A methionine on a helix, with a proline beside it and phenylalanines nearby, marked the site that a nanobody addressed on a bacterial addiction module antidote protein of the HigA family. Every structure here was computed, and each effect reflects a prediction model's rating of the interface rather than a measurement.

Target sequence: MKKLKPVSPGELLLEEFLKPMAISRYRLAKEIEVPAQRIGDIVAGKRGVSADTDLRLCRFFGLSNGYWLRAQAAHDSELAERALGAQLQRIRPWSARPAPLAPRPKNTSLLRLNRHD

Starting nanobody: QVQLVESGGGLVQPGGSLRLSCVASGFTSSPGSFNAVGWFRQAPGKEREGLSAILLNPGGLTSYSDSVKGRFTISRDNAKNTVYLQMNSLKPEDTAVYYCVAWEVLGLRVSTYWGQGTQVTVSS

Structure prediction before any mutation:
């Protein structure tokens, strides 16, 4: 099964809010008092969401503050996990216990479906 | 369980008017739990098209697609948990099933609730 690309905050904004609600990028930018290019760049994935922009978007849509920052963090963390793969398994978790002598089972990126959810 | 029920569809001649209503039902739903309410339509063989929304921000801001701007008006009666779509100057191209949609955001999860749809047919 192919894994779906995680949803960026820009994709979330465009596909789950602007398009279905018939709100143009220009109108959104005007309503939240930011340059229109900022909204376009966020939607295109060229620009992250700052705390300033998050607060403005949350006020406009009636969302809890930090909504877009949390969506961004979830997206970025998932991408980083996919990119790091086996490198993460080389990092030994901090523990007060003596290390086991047996080798640890390998985690392969091709079988990460169980770790994704 | 949240349910949205549309009504007010039917057959009308070109140039006519219809008013659609969308009523929320279910004891766990209320107007205050949604971030927005809006209308979509779907004509045979076409994708669903977002038409209009009313936001629950303090201004109660409304939006309209270019295809209906100036002809359709969205409004809300909070006391009745009802959202209306007044459709004027109807054209044959407006023939479609019309759906009421509500958006609820909890954590990062965006949930949409859809009505059953009501048929609008514009023909002579």
């Amino acid at each position: 099964m192919k894994k779906l690309k995680p949803v960026s905050p820009g994709e979330l904004l465009l596909e789950e809010f602007l398009k279905p609600m018939a709100i143009s990028r220009y109108r959104l930018a005007k309503e939240i008092e930011v340059p229109a290019q900022r909204i376009g760049d966020i939607v295109a994935g060229k620009r992250g969401v700052s705390a300033d922009t998050d607060l403005r978007l949350c006020r406009f849509f009636g969302l809890s503050n930090g909504y877009w920052l949390r969506a961004q963090a979830a997206h970025d963390s998932e991408l980083a996990e996919r990119a790091l793969g086996a490198q993460l398994q080389r990092i030994r978790p901090w523990s007060a216990r003596p290390a086991p002598l047996a080798p640890r089972p390998k985690n392969t990126s091709l079988l990460r479906l169980n770790r994704h959810d | 369980q949240v349910q949205l029920v549309e009504s007010g569809g039917g057959l009308v001649q070109p140039g006519g008017s219809l008013r659609l209503s969308c009523v929320a039902s279910g004891f766990t739903s209320s107007p205050g739990s949604f971030n927005a309410v809006g209308w979509f339509r779907q004509a045979p063989g076409k994708e669903r098209e977002g038409l209009s929304a009313i936001l629950l921000n303090p201004g109660g801001l409304t939006s309209y697609s270019d295809s209906v701007k100036g002809r359709f008006t969205i409004s809300r009666d909070n006391a009745k948990n009802t959202v209306y779509l007044q459709m004027n100057s109807l054209k044959p191209e407006d023939t479609a099933v019309y759906y009421c949609v509500a958006w609820e955001v909890l954590g990062l999860r965006v949930s949409t609730y859809w009505g059953q749809g009501t048929q609008v047919t514009v023909s002579s």

Numbering runs sequentially along each chain, not by an antibody scheme. At the start, binder Phe40, Ala53 and Trp103 gathered around target Pro20 and Met21. From CDR3, Val105, Leu108 and Val110 covered a patch that included target Phe17, Leu63 and Tyr67, while Leu61 of CDR2 lay against target Phe60. Each trial modified the best design so far, the incumbent.

## Trial 1: N35K

N35K in CDR1 greatly improved predicted binding and was carried forward. Neither asparagine nor lysine held a steady contact with the target, although binder Asn57 gained a hydrogen bond to the backbone of target Gly62. The effect may have been indirect, as the contacts did not explain its size.

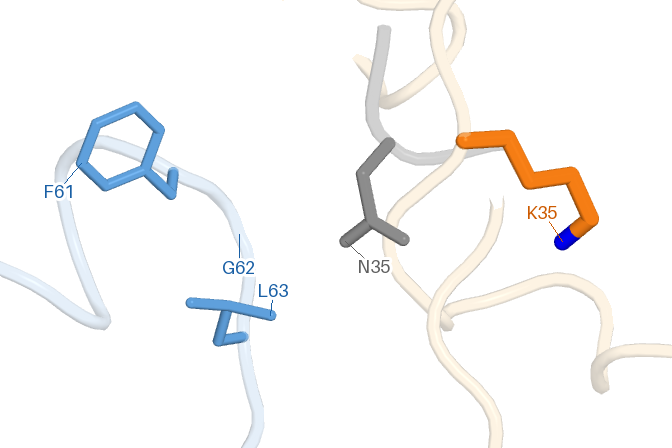
N35K, with the old side chain in gray, the new one in orange, and target Phe61, Gly62 and Leu63 in blue. Dashes in these pictures mark polar contacts in a single prediction; a bond that most other predictions lack is treated as absent in the text.

## Trial 2: F34R

F34R in CDR1 was predicted to weaken binding severely. In the incumbent, Phe34 nestled among target Phe17, Met21, Phe61 and Leu63, whereas the arginine variant could not be placed reliably. This hydrophobic cluster probably offered little compensation for burying a charge.

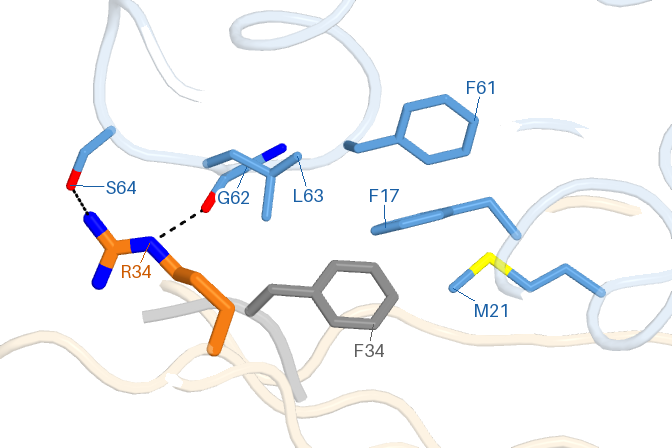
F34R near target Phe17, Met21, Phe61 and Leu63.

## Trial 3: V110T

With V110T, the design came out far behind in the prediction. Valine had rested against target Glu16 and Phe17, and threonine left the binding arrangement uncertain. The two are nearly the same size, so exchanging a methyl for a hydroxyl was the likely cost.

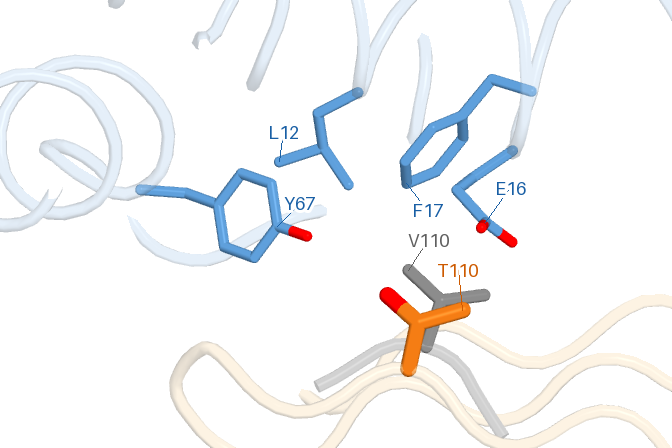
V110T, overlaid on the incumbent's pose, with target Leu12, Glu16, Phe17 and Tyr67.

## Trial 4: W103Y and L108D

Together, W103Y and L108D in CDR3 sharply reduced predicted binding. Tyr103 kept tryptophan's contacts with target Pro20 and Met21 and added a hydrogen bond to the Pro20 backbone. Leu108 had touched target Tyr67, Arg70 and Ala71 and hydrogen-bonded to Tyr67 through its backbone. Aspartate made a salt bridge with Arg70 and still touched Tyr67, but lost the rest.

Binder Phe34 also parted from target Phe17 and Leu63, and binder Asn57 lost its hydrogen bond. The trial could not apportion the loss between the substitutions.

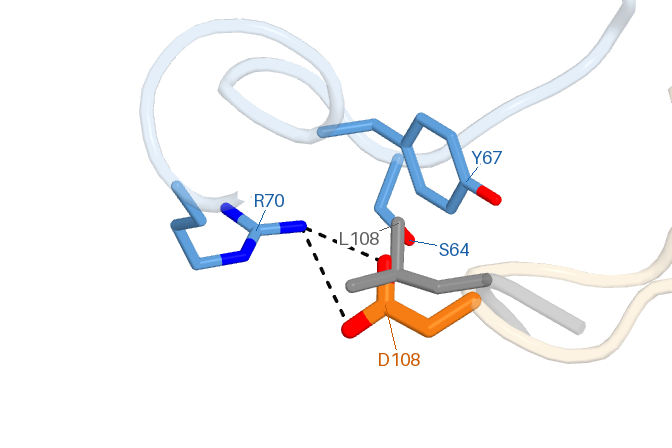
L108D, with the old binder overlaid on the new pose, beside target Ser64, Tyr67 and Arg70.

## Trial 5: V110A

The V110A variant was predicted to bind much worse. Valine's contacts with target Glu16 and Phe17 gave way to an unreliable complex. Alanine is nonpolar but smaller, so this result and the threonine result suggested that the position needed both bulk and hydrophobicity.

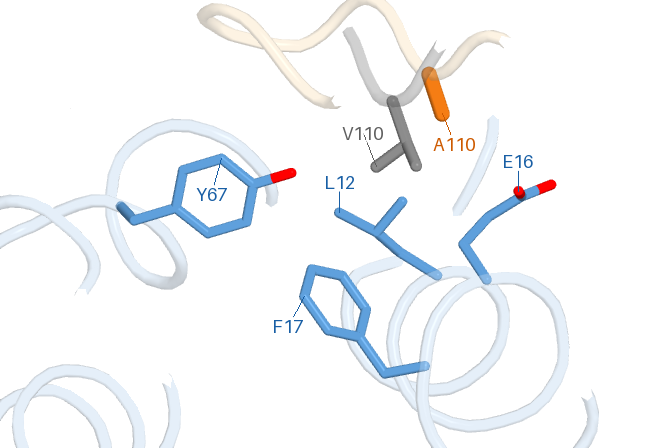
V110A beside target Leu12, Glu16, Phe17 and Tyr67.

## Trial 6: L108R and T112L

Pairing L108R with T112L in CDR3 greatly reduced predicted binding. Where leucine had fitted closely, Arg108 only grazed target Tyr67, Arg70 and Ala74. Position 112 brushed target Glu16 both before and after. Binder Trp103 gained a hydrogen bond to the Glu16 backbone, while binder Asn57 lost its bond to target Gly62. Lost packing and repulsion from Arg70 were plausible causes, though neither substitution was tested alone.

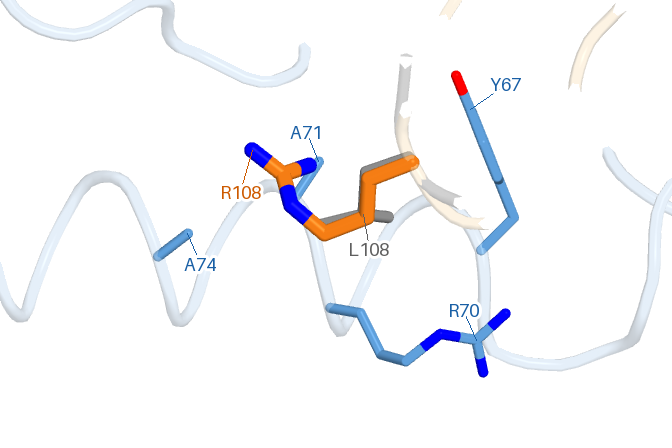
L108R with target Tyr67, Arg70, Ala71 and Ala74.

## Trial 7: L61E and L108K

L61E with L108K fell far behind in the prediction. One leucine had contacted target Phe60, and the other the helix bearing target Tyr67. With both replaced, no dependable complex emerged. Charged groups probably suited at least one of these surfaces poorly.

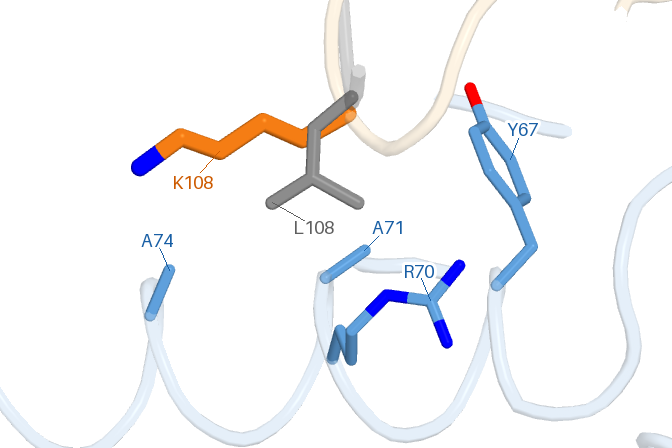
L108K, overlaid on the incumbent's pose, with target Tyr67, Arg70, Ala71 and Ala74.

## Trial 8: F34S and V110N

The combination of F34S and V110N was predicted to weaken binding drastically. Both original side chains had touched target Phe17, among other residues, and the variant had no convincing placement. Losing two hydrophobic groups to polar ones was a likely reason, consistent with the single substitutions at these positions.

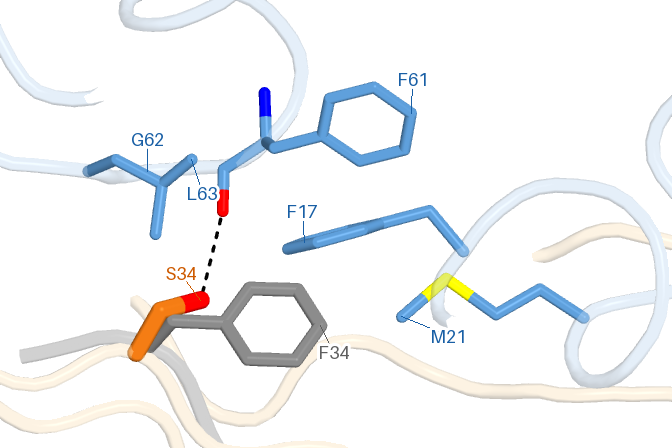
F34S near target Phe17, Met21, Phe61 and Leu63.

## Trial 9: W103M

Predicted binding was much reduced by W103M. Tryptophan had spanned target Pro20 and Met21, but methionine reached only Pro20. Binder Leu55 picked up a contact with Met21, yet a flexible chain seemed a poor replacement for the broad indole ring.

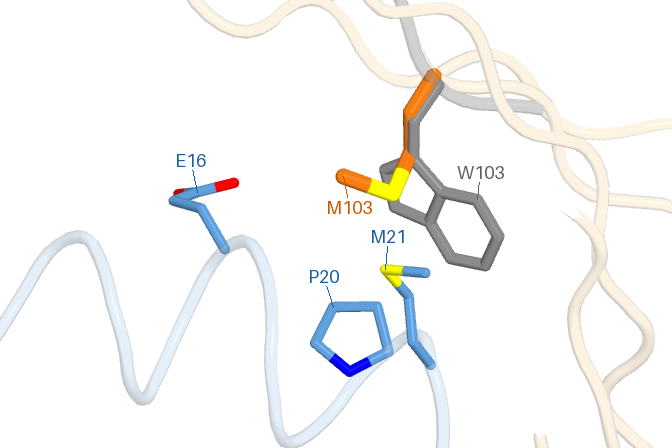
W103M with target Glu16, Pro20 and Met21.

## Trial 10: F34W

The F34W variant was predicted to bind worse. Tryptophan retained contacts with target Phe17, Met21 and Leu63, added Gly62, and exchanged packing against target Phe61 for a hydrogen bond to its backbone. Binder Ser63 gained contact with target Ile23. Staying aromatic apparently cost less than introducing arginine, but the contacts did not clearly explain the decline.

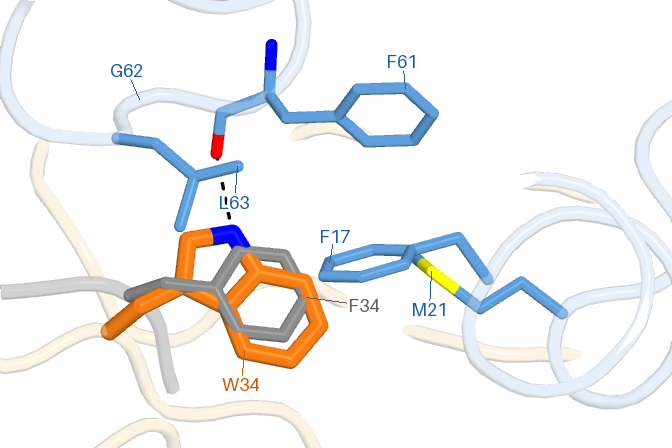
F34W among target Phe17, Met21, Phe61, Gly62 and Leu63.

## Trial 11: L61F

L61F in CDR2 came out ahead in the prediction and joined N35K in the incumbent. Leucine had touched only target Phe60, whereas phenylalanine also reached target Ile23, Arg27 and Glu31. The larger ring probably filled this surface better, since even charged residues offer nonpolar stems for packing. At target Gly62, a backbone-to-backbone hydrogen bond with binder Phe34 replaced the bond from binder Asn57.

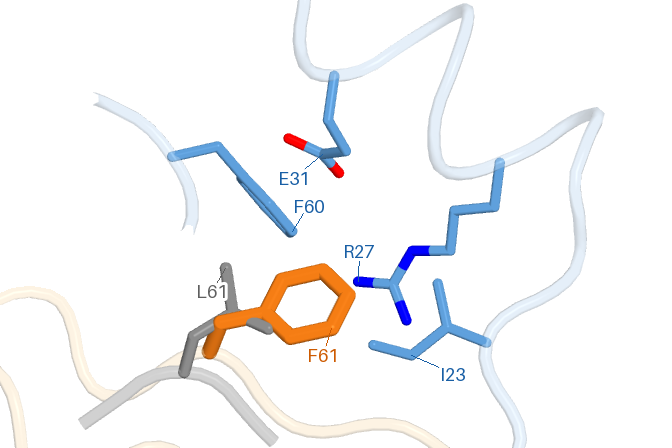
L61F with target Ile23, Arg27, Glu31 and Phe60.

## Trial 12: A53Q

A53Q in CDR2 was predicted to bind far worse than the new incumbent. Alanine's methyl had sat against target Met21, and the glutamine variant found no trustworthy pose. There was probably too little room for a longer, polar side chain.

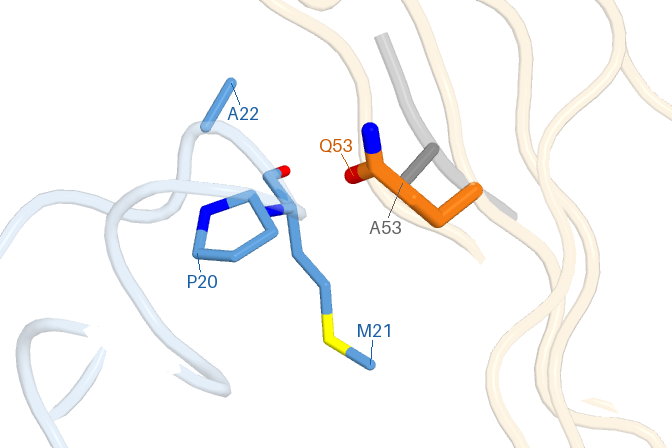
A53Q beside target Pro20, Met21 and Ala22.

## Trial 13: W103N

W103N reduced predicted binding by a wide margin. Without the tryptophan across target Pro20 and Met21, the nanobody's placement became uncertain. Like methionine, the small, polar asparagine pointed to a need for a broad ring here.

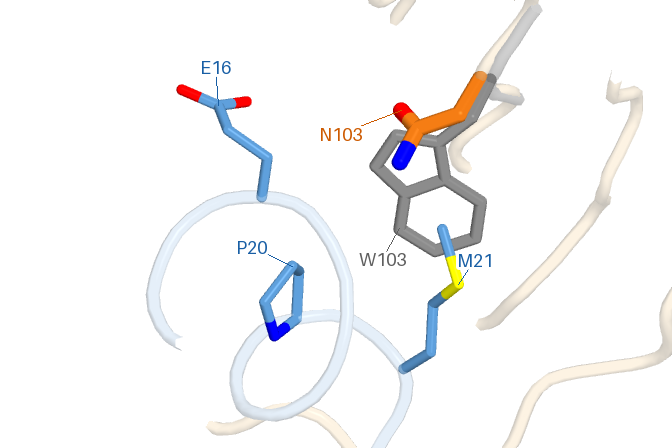
W103N, overlaid on the incumbent's pose, with target Glu16, Pro20 and Met21.

## Trial 14: L108D

On its own, L108D was predicted to weaken binding greatly. Aspartate again formed a salt bridge with target Arg70, but gave up leucine's packing and its backbone hydrogen bond to target Tyr67. Binder Val105 and Val110 lost touch with target Tyr67 and Glu16, respectively, and binder Phe34 lost its bond to target Gly62. One charge pair apparently could not replace a close hydrophobic fit.

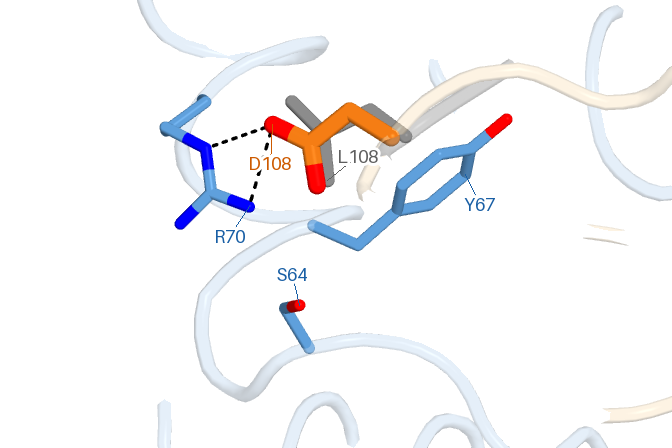
L108D, with the old binder overlaid on the new pose, near target Ser64, Tyr67 and Arg70.

## Trial 15: S29L and T112R

S29L in CDR1 and T112R in CDR3 together improved predicted binding, and both were kept. Position 29 had no stable target contact before or after. Thr112 had none in the incumbent either, but arginine formed a salt bridge with target Glu16 and lay against Pro20.

Meanwhile, binder Lys35 settled against target Gly62 and Leu63, hydrogen-bonding to the Gly62 backbone, and binder Phe34 left target Phe17, Met21 and Phe61. The salt bridge was a plausible contributor, but so was this CDR1 rearrangement, and neither substitution could be credited alone.

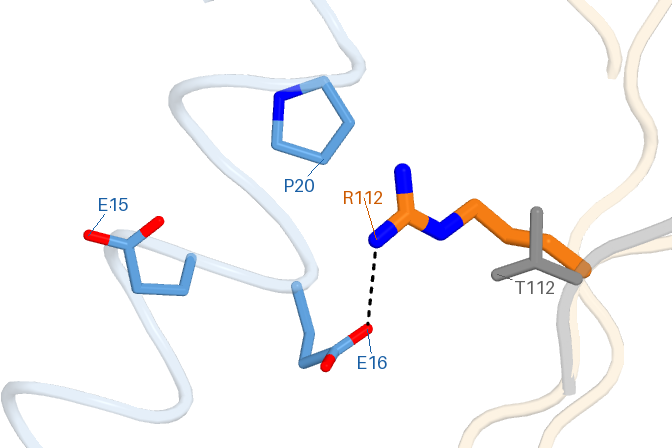
T112R with target Glu15, Glu16 and Pro20.

## The resulting design

The best design carried S29L, N35K, L61F and T112R, and was predicted to bind far better than the start, with a confidently modelled interface.

Final sequence: QVQLVESGGGLVQPGGSLRLSCVASGFTLSPGSFKAVGWFRQAPGKEREGLSAILLNPGGFTSYSDSVKGRFTISRDNAKNTVYLQMNSLKPEDTAVYYCVAWEVLGLRVSRYWGQGTQVTVSS

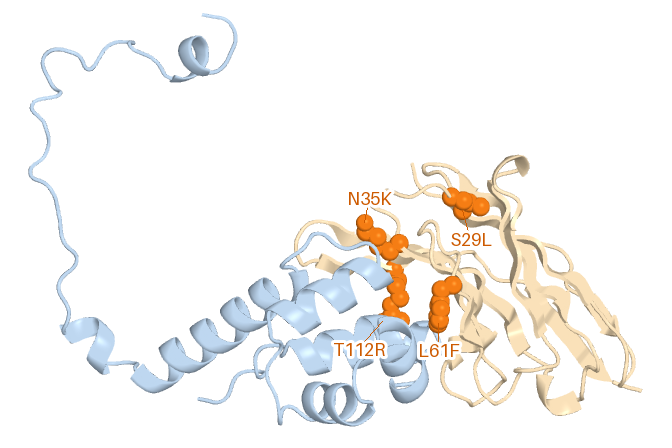
The final complex, with the target in pale blue, the binder in pale orange and side chains that differ from the start as orange spheres.

The predictions favored a closely fitted hydrophobic core on the binder: broad Trp103 and small Ala53 at target Met21, Val110 against target Phe17, and Leu108 along target Tyr67, Arg70 and Ala71. They preferred an aromatic ring at binder position 61, between target Ile23 and Phe60. Phenylalanine was the best residue tried at binder position 34, although its packing did not persist in the final design. Around this core, they favored lysine at 35 and, together with leucine at 29, an arginine at 112 within reach of target Glu16.

The changes to avoid, by these predictions, were shrinking binder positions 103 or 110, putting a long polar chain at 53, and trading hydrophobic contacts for polar or charged groups, even when the trade offered a salt bridge.